Scientist: The target is the DNA repair protein RadC from Enterobacterales: MTKNEKIIVNQALDILDSHLKERSITIDNPDTIKNYLRLHLELEEREIFGVLFLDTQHKLISLEKLFMGSISSVVVHPAVVARNALILNASAVIYFHNHPSGSPDPSHADRVITKRLVSALDIFEIRSLDHLIIAKGIVTSFAEQGLI

The starting minibinder is: MLSAIERARQIRKELEKKVEADPDAGSLRGDLKFMDTFLEKMVKIAEEAPGADAEKLEEIFLDFVEIVENR

Predicted complex (target, then binder):
């Protein structure tokens, strides 16, 4: 990616970041979140698992890329997610990860780790709102498929 | 659950000593904050009847210990 293209992408990210921090995510804003994640992950060659940490009004506190793996896998630790949520004073979370060379469909492993994450965050009274998969320019929602 | 709480308190003491020895270690301060919150939840669950939450809390605790001890 050229220097000028990076500048344009960063300007777009700044705009979307501001919208997500000032508006509740639960008010019809699926394209903003999806575009924000695509811009963050579009150029990543390895599997990244991360979390959008949200306040009590479901406004974005921060996006954190917490686990990075090889092209085909990443190991996710619920304790690390919970630790970050408590330090950031998050009230809710949205999980995300990319499939750089894979299907946009949730795998069995994705569903298993999502259940573990939901259970872990529930102990700390932190709501898990969704899990978003970014693959081939498509963003897939667990919530839309009834998987969360 | 009582033995997990005792182990958690011991690890918290070890983390506190590490933070005192290295005041610039922000990651260790984060670990200490997490452990304090975690102990509070463990004690509250121990005061209630044991259940699935207790098992999941122990699982999260052991996962955290492994990460901290391997830093």
């Amino acid at each position: 990616m050229t220097k000028n293209e990076k500048i344009i992408v960063n300007q777009a990210l700044d705009i979307l970041d501001s919208h997500l921090k000032e508006r509740s995510i639960t008010i019809d804003n699926p394209d903003t979140i999806k575009n924000y994640l695509r811009l963050h992950l579009e150029l990543e060659e390895r599997e990244i698992f991360g979390v959008l940490f949200l306040d009590t009004q479901h406004k974005l506190i921060s996006l954190e890329k917490l686990f990075m793996g090889s092209i085909s896998s990443v190991v996710v630790h619920p304790a690390v997610v919970a630790r970050n949520a408590l330090i950031l004073n998050a009230s809710a979370v949205i999980y995300f990860h990319n499939h750089p060379s894979g299907s946009p469909d949730p795998s069995h492993a994705d569903r298993v780790i999502t259940k573990r994450l939901v259970s872990a965050l529930d102990i700390f009274e932190i709501r898990s709102l969704d899990h978003l998969i970014i693959a081939k320019g498509i963003v897939t929602s667990f919530a839309e498929q009834g998987l969360i | 659950m009582l033995s997990a709480i005792e182990r958690a308190r011991q690890i918290r003491k070890e983390l506190e000593k590490k933070v005192e020895a290295d005041p610039d270690a922000g990651s260790l301060r984060g670990d200490l904050k997490f452990m304090d919150t975690f102990l509070e939840k463990m004690v509250k669950i121990a005061e209630e009847a044991p259940g699935a939450d207790a098992e999941k809390l122990e699982e999260i605790f052991l996962d955290f210990v492994e990460i901290v001890e391997n830093r």

Colleague: All structures and binding effects here are computed predictions, not measurements.

Scientist: In the binder, Lys41 on helix 2 rests against target Phe124, and Glu59 on helix 3 forms a salt bridge with target Arg116. Is K41P/E59P an upgrade?

Colleague: No, it's a predicted downgrade, with no reliable bound pose. Proline lacks a backbone NH and probably disrupts both helices.

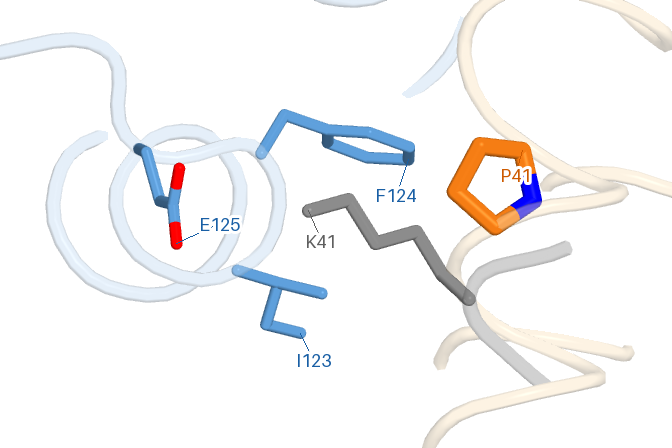
K41P overlaid on the earlier pose near target Ile123, Phe124 and Glu125, with the old side chain gray, the new orange and the target blue. Only one of the repeated predictions is pictured each time, with dashes for its possible hydrogen bonds; a bond that most other predictions lack is treated as absent in the text.

Scientist: Binder Ser27 makes a backbone hydrogen bond with target Arg83, whose positive charge lies near binder loop residue Arg71. Binder Lys33 grazes target Leu86, Ile87 and Asn89. Does S27N/K33P/R71H at least match the start?

Colleague: No, predicted binding falls far short. The pose is uncertain; proline within helix 2 is a plausible cause, though it isn't tested alone.

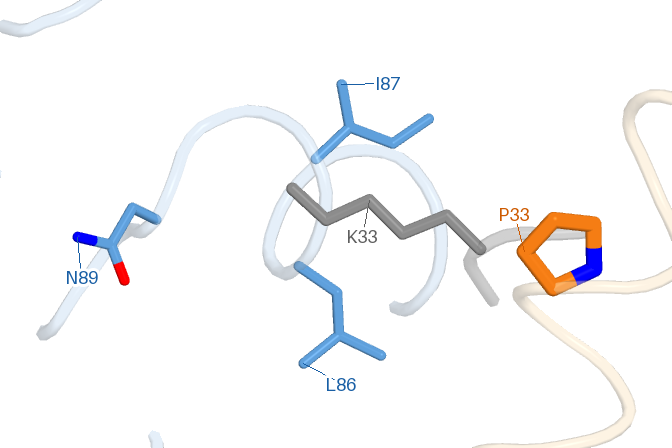
K33P near target Leu86, Ile87 and Asn89.

Scientist: Binder Asp31, a turn from Ser27, forms a salt bridge with the same target Arg83. True or false: S27Q/D31W weakens binding.

Colleague: True, in the prediction, and no clear pose emerges. Tryptophan removes the negative charge, which probably costs the pairing.

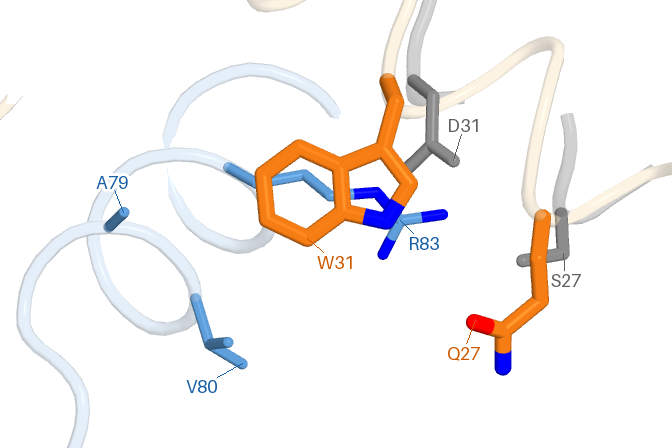
S27Q/D31W near target Ala79, Val80 and Arg83.

Scientist: Binder Phe34 lies against target Ala82, Arg83 and Leu86, and binder Leu57 against target Ile123. Should F34M/L57F be avoided?

Colleague: Yes, predicted binding drops, and the new contacts are unclear. Flexible methionine may replace the flat ring poorly, or the larger residue at 57 may crowd the interface.

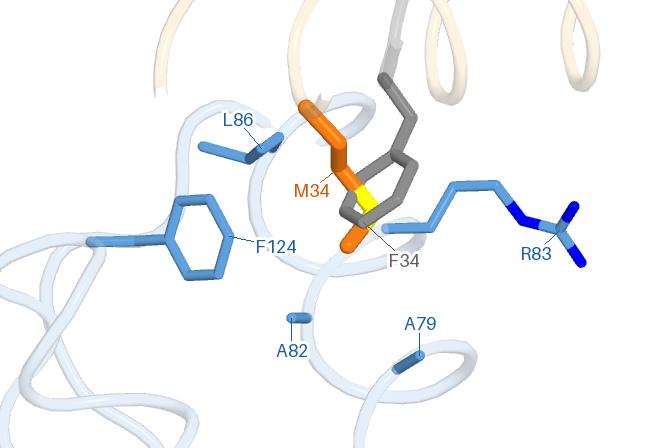
F34M near target Ala82, Arg83, Leu86 and Phe124.

Scientist: D31E/I60V changes the acid paired with target Arg83, plus binder Ile60, which covers target Ala79 and Ala120. Does this candidate show enhanced affinity?

Colleague: No, predicted affinity is greatly diminished, without a dependable pose. A longer acid may misalign the salt bridge, while valine may leave a gap over the alanines.

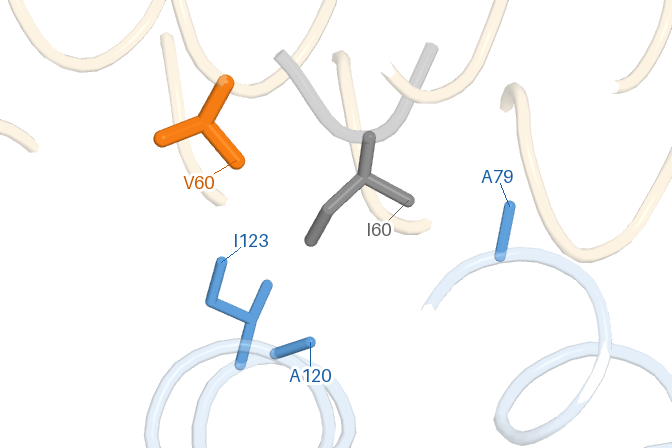
I60V overlaid on the earlier pose near target Ala79, Ala120 and Ile123.

Scientist: Binder Thr37 touches target Leu86, and binder Ile67 touches target His77. Does T37I/I67V favour or disfavour binding?

Colleague: It favours predicted binding and becomes the working design. Both contacts persist, binder Val67 also meets target Val80, and binder Lys41 gains a hydrogen bond to target Ile123's backbone. Isoleucine plausibly suits the nonpolar leucine better than threonine does, though either edit could be responsible.

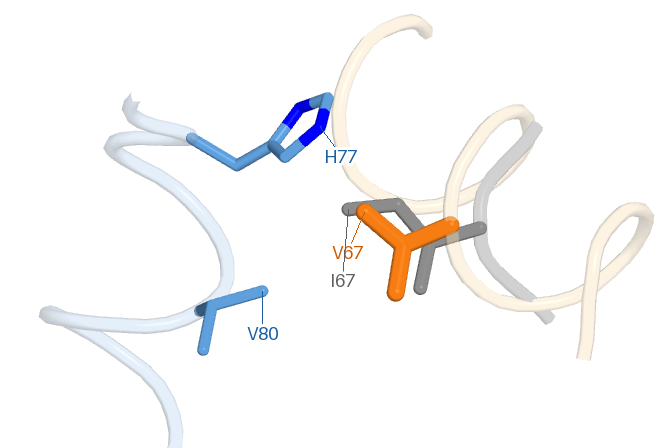
I67V near target His77 and Val80.

Scientist: Binder Gly30 on helix 2 skims target Arg83 and Ile87, while binder Phe64 on helix 3 covers target Ala79. Is G30E/F64A an upgrade over the working design?

Colleague: No, it's a large predicted downgrade, with no settled pose. Alanine probably leaves empty the space that the ring fills.

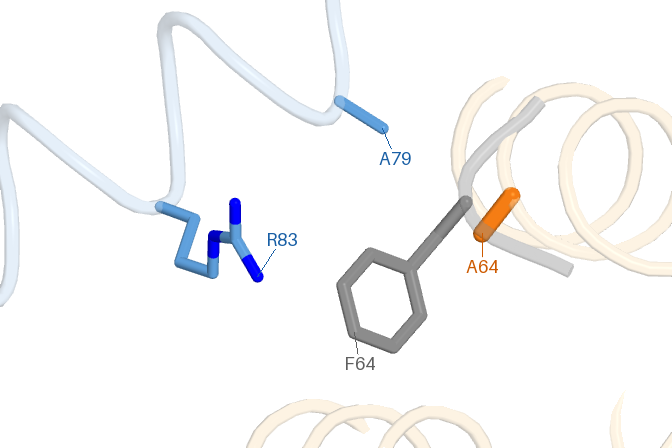
F64A near target Ala79 and Arg83.

Scientist: D31E/D53S lengthens target Arg83's acidic partner again and replaces binder Asp53, which only brushes target Ile123. I need something as good as the working design. Does it clear that bar?

Colleague: No, computed binding falls far short, and the pose is unresolved. Both candidates containing D31E fare badly, suggesting that reach matters as well as charge, although neither isolates it.

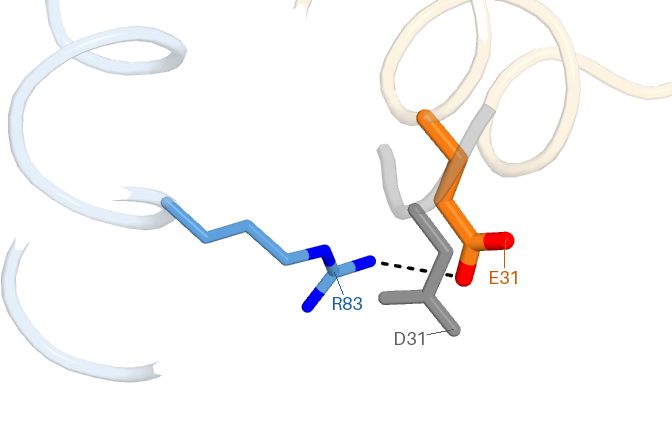
D31E near target Arg83.

Scientist: Binder Asp63 hydrogen-bonds to target His77 and the backbone of target Ala79. Binder Val67 sits against target His77 and Val80. True or false: D63N/V67G weakens binding.

Colleague: True, it's predicted to be much weaker, with no trustworthy pose. Neutral asparagine may accept those bonds less well, and glycine both removes packing and tends to loosen helices.

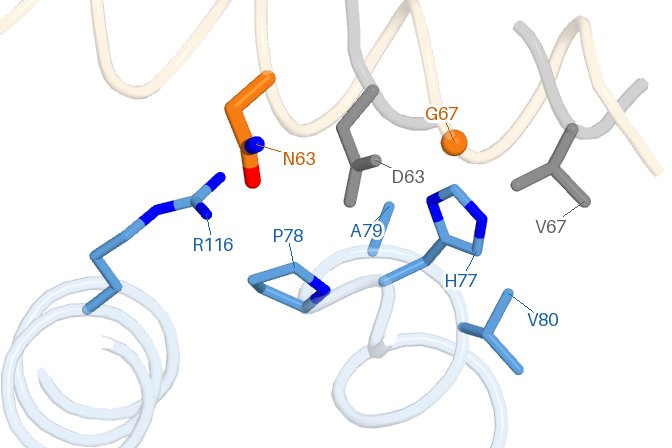
D63N/V67G near target His77, Ala79 and Val80.

Scientist: Binder Lys18 on helix 1 has no lasting target contact, and Gly30 lightly touches target Arg83 and Ile87. Should K18R/G30E be avoided?

Colleague: Yes, modelled binding drops. Neither new residue engages the target steadily, and binder Phe34 loses contact with target Ala82. Helix 2 may shift, but the contacts don't establish why.

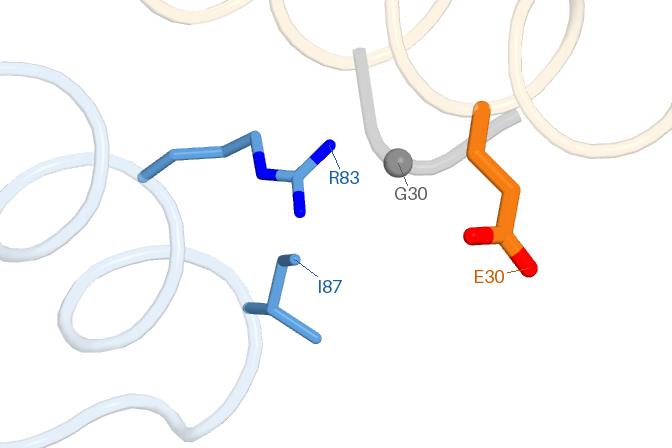
G30E near target Arg83 and Ile87.

Scientist: F34Q/E59K/I60Y replaces the ring on target Ala82, Arg83 and Leu86, the acid paired with target Arg116, and the isoleucine over target Ala79 and Ala120. Is affinity enhanced?

Colleague: No, expected affinity is sharply diminished, and the binder can't be placed reliably. Each edit could hurt: glutamine is polar, lysine may repel the arginine, and tyrosine may be too bulky.

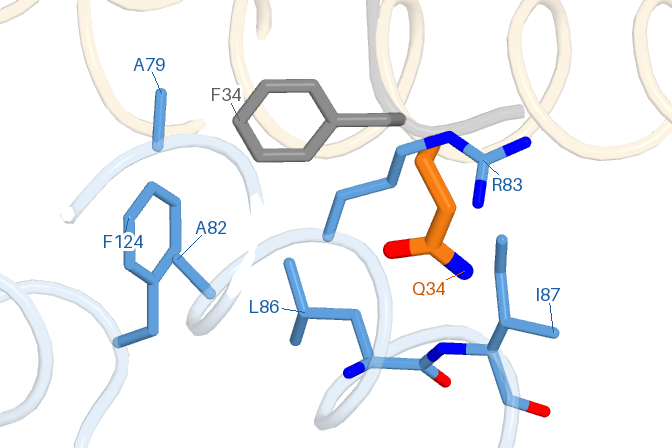
F34Q overlaid on the earlier pose near target Ala82, Arg83, Leu86 and Phe124.

Scientist: Binder Ser27 has its backbone hydrogen bond with target Arg83, and binder Leu57 leans on target Ile123. Comment on whether S27E/L57A favours binding.

Colleague: It does in the prediction, and both edits join the working design. Binder Glu27 keeps the hydrogen bond and adds a salt bridge to that arginine. Binder Ala57 has no steady contact, but Ile60 now reaches target Ile123. The extra charge pair may help, as may the repacking.

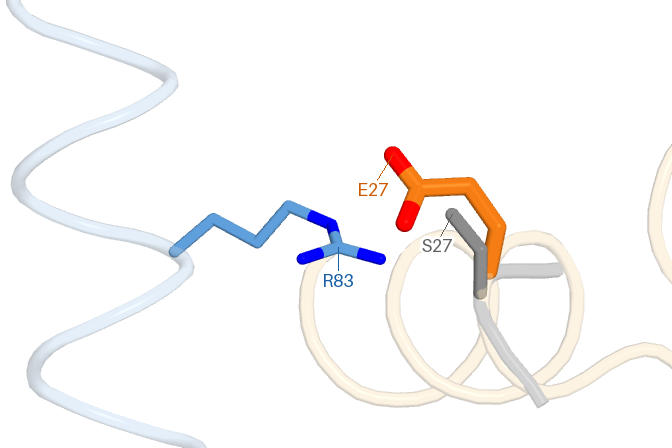
S27E near target Arg83.

Scientist: Binder Lys33 grazes target Ile87, and binder Phe34 now contacts target Ala82, Arg83, Leu86 and Phe124. Is K33M/F34M an upgrade?

Colleague: No, it's a steep predicted downgrade, with no convincing pose. Every candidate replacing Phe34 loses ground, suggesting that this patch prefers a ring, though other edits always come along.

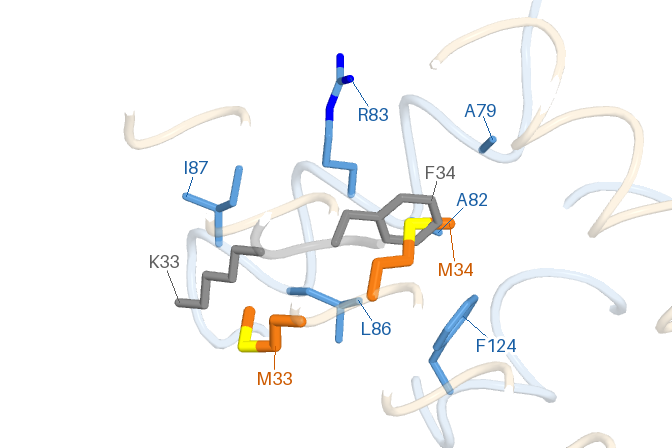
K33M/F34M near target Arg83, Leu86, Ile87 and Phe124.

Scientist: On helix 2, binder Phe38 meets target Phe124 and binder Ile45 brushes target Ile123. Binder Asp63 still bonds to target His77 and Ala79. Does F38A/I45V/D63T at least match the working design?

Colleague: No, predicted binding falls far short. Binder Ala38 still touches target Phe124, but Val45 and Thr63 have no stable target contacts. Binder Phe64 gains target Arg83, while binder Ile60 loses target Ile123. Losing the aspartate's hydrogen bonds is a likely cost.

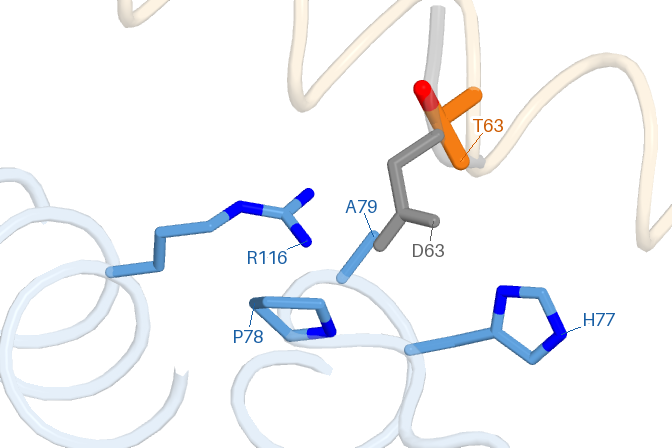
D63T near target His77, Pro78, Ala79 and Arg116.

Scientist: Binder Lys33 skims target Ile87, binder Lys41 lies against target Ile123 and bonds to its backbone, and binder Phe64 covers target Ala79. True or false: K33E/K41R/F64W weakens binding.

Colleague: False, it's predicted to bind more strongly and becomes the working design. Binder Glu33 remains peripheral. Binder Arg41 keeps the backbone bond and rests on target Phe124, which binder Phe34 no longer contacts. Binder Trp64 spans target Ala79 and Arg83, and binder Glu66 now meets target His77. The larger side chains may cover more surface, but no single edit can take the credit.

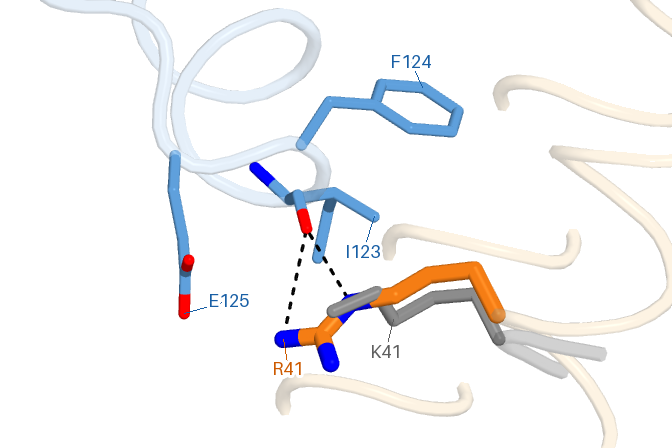
K41R near target Ile123, Phe124 and Glu125.

Scientist: Binder Ile60 contacts target Ala79, Ala120 and Ile123, and binder Asp63 keeps its bonds to target His77 and Ala79. Should I60L/D63T be avoided?

Colleague: Yes, predicted binding drops steeply. Binder Leu60 adds target Pro78 and Phe124, and binder Phe34 regains the latter. But binder Thr63 only grazes target Ala79 and Arg116, and binder Ile45, Asp53 and Lys56 lose target Ile123. The new packing apparently cannot offset those losses and the missing hydrogen bonds.

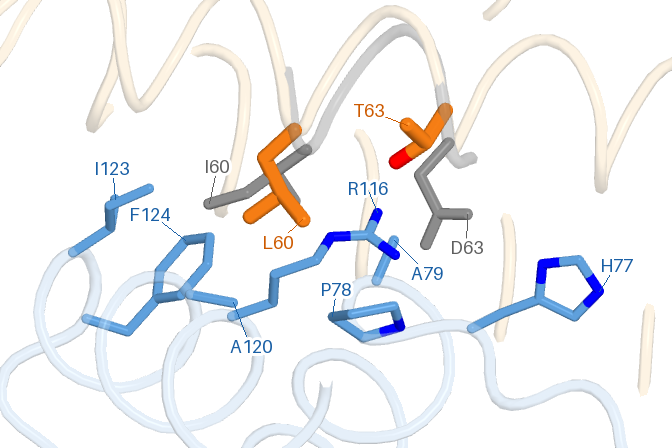
I60L/D63T near target His77, Pro78, Ala79, Ile123 and Phe124.

Scientist: Which design is best overall?

Colleague: The one carrying S27E/K33E/T37I/K41R/L57A/F64W/I67V, predicted to bind far better than the start, with a confidently modelled interface: MLSAIERARQIRKELEKKVEADPDAGELRGDLEFMDIFLERMVKIAEEAPGADAEKAEEIFLDWVEVVENR

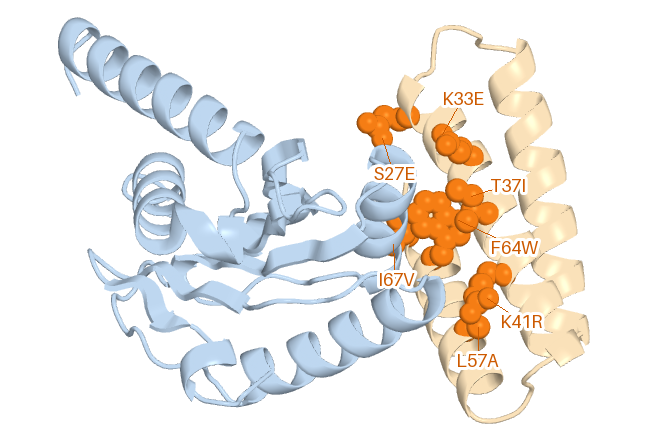
The final complex, with the target pale blue, the binder pale orange and the changed side chains as orange spheres.

Scientist: What does this target want from a binder?

Colleague: The predictions favour two helices presenting a nonpolar face bordered by polar partners. Binder Phe34, Ile37 and Phe38 cover the patch around target Leu86 and Phe124, while binder Ile60, Trp64 and Val67 cover target Ala79, Val80, Ala120 and Ile123.

Around them, binder Glu27 and Asp31 pair with target Arg83, and binder Glu59 with target Arg116. Binder Asp63 hydrogen-bonds to target His77 and Ala79, and binder Arg41 to target Ile123's backbone.

Because the edits come in groups, individual preferences remain inferences. Still, the predictions argue against putting proline in these helices, removing the rings at binder positions 34 and 64, or replacing binder Asp31, Ile60 or Asp63, even with close chemical relatives.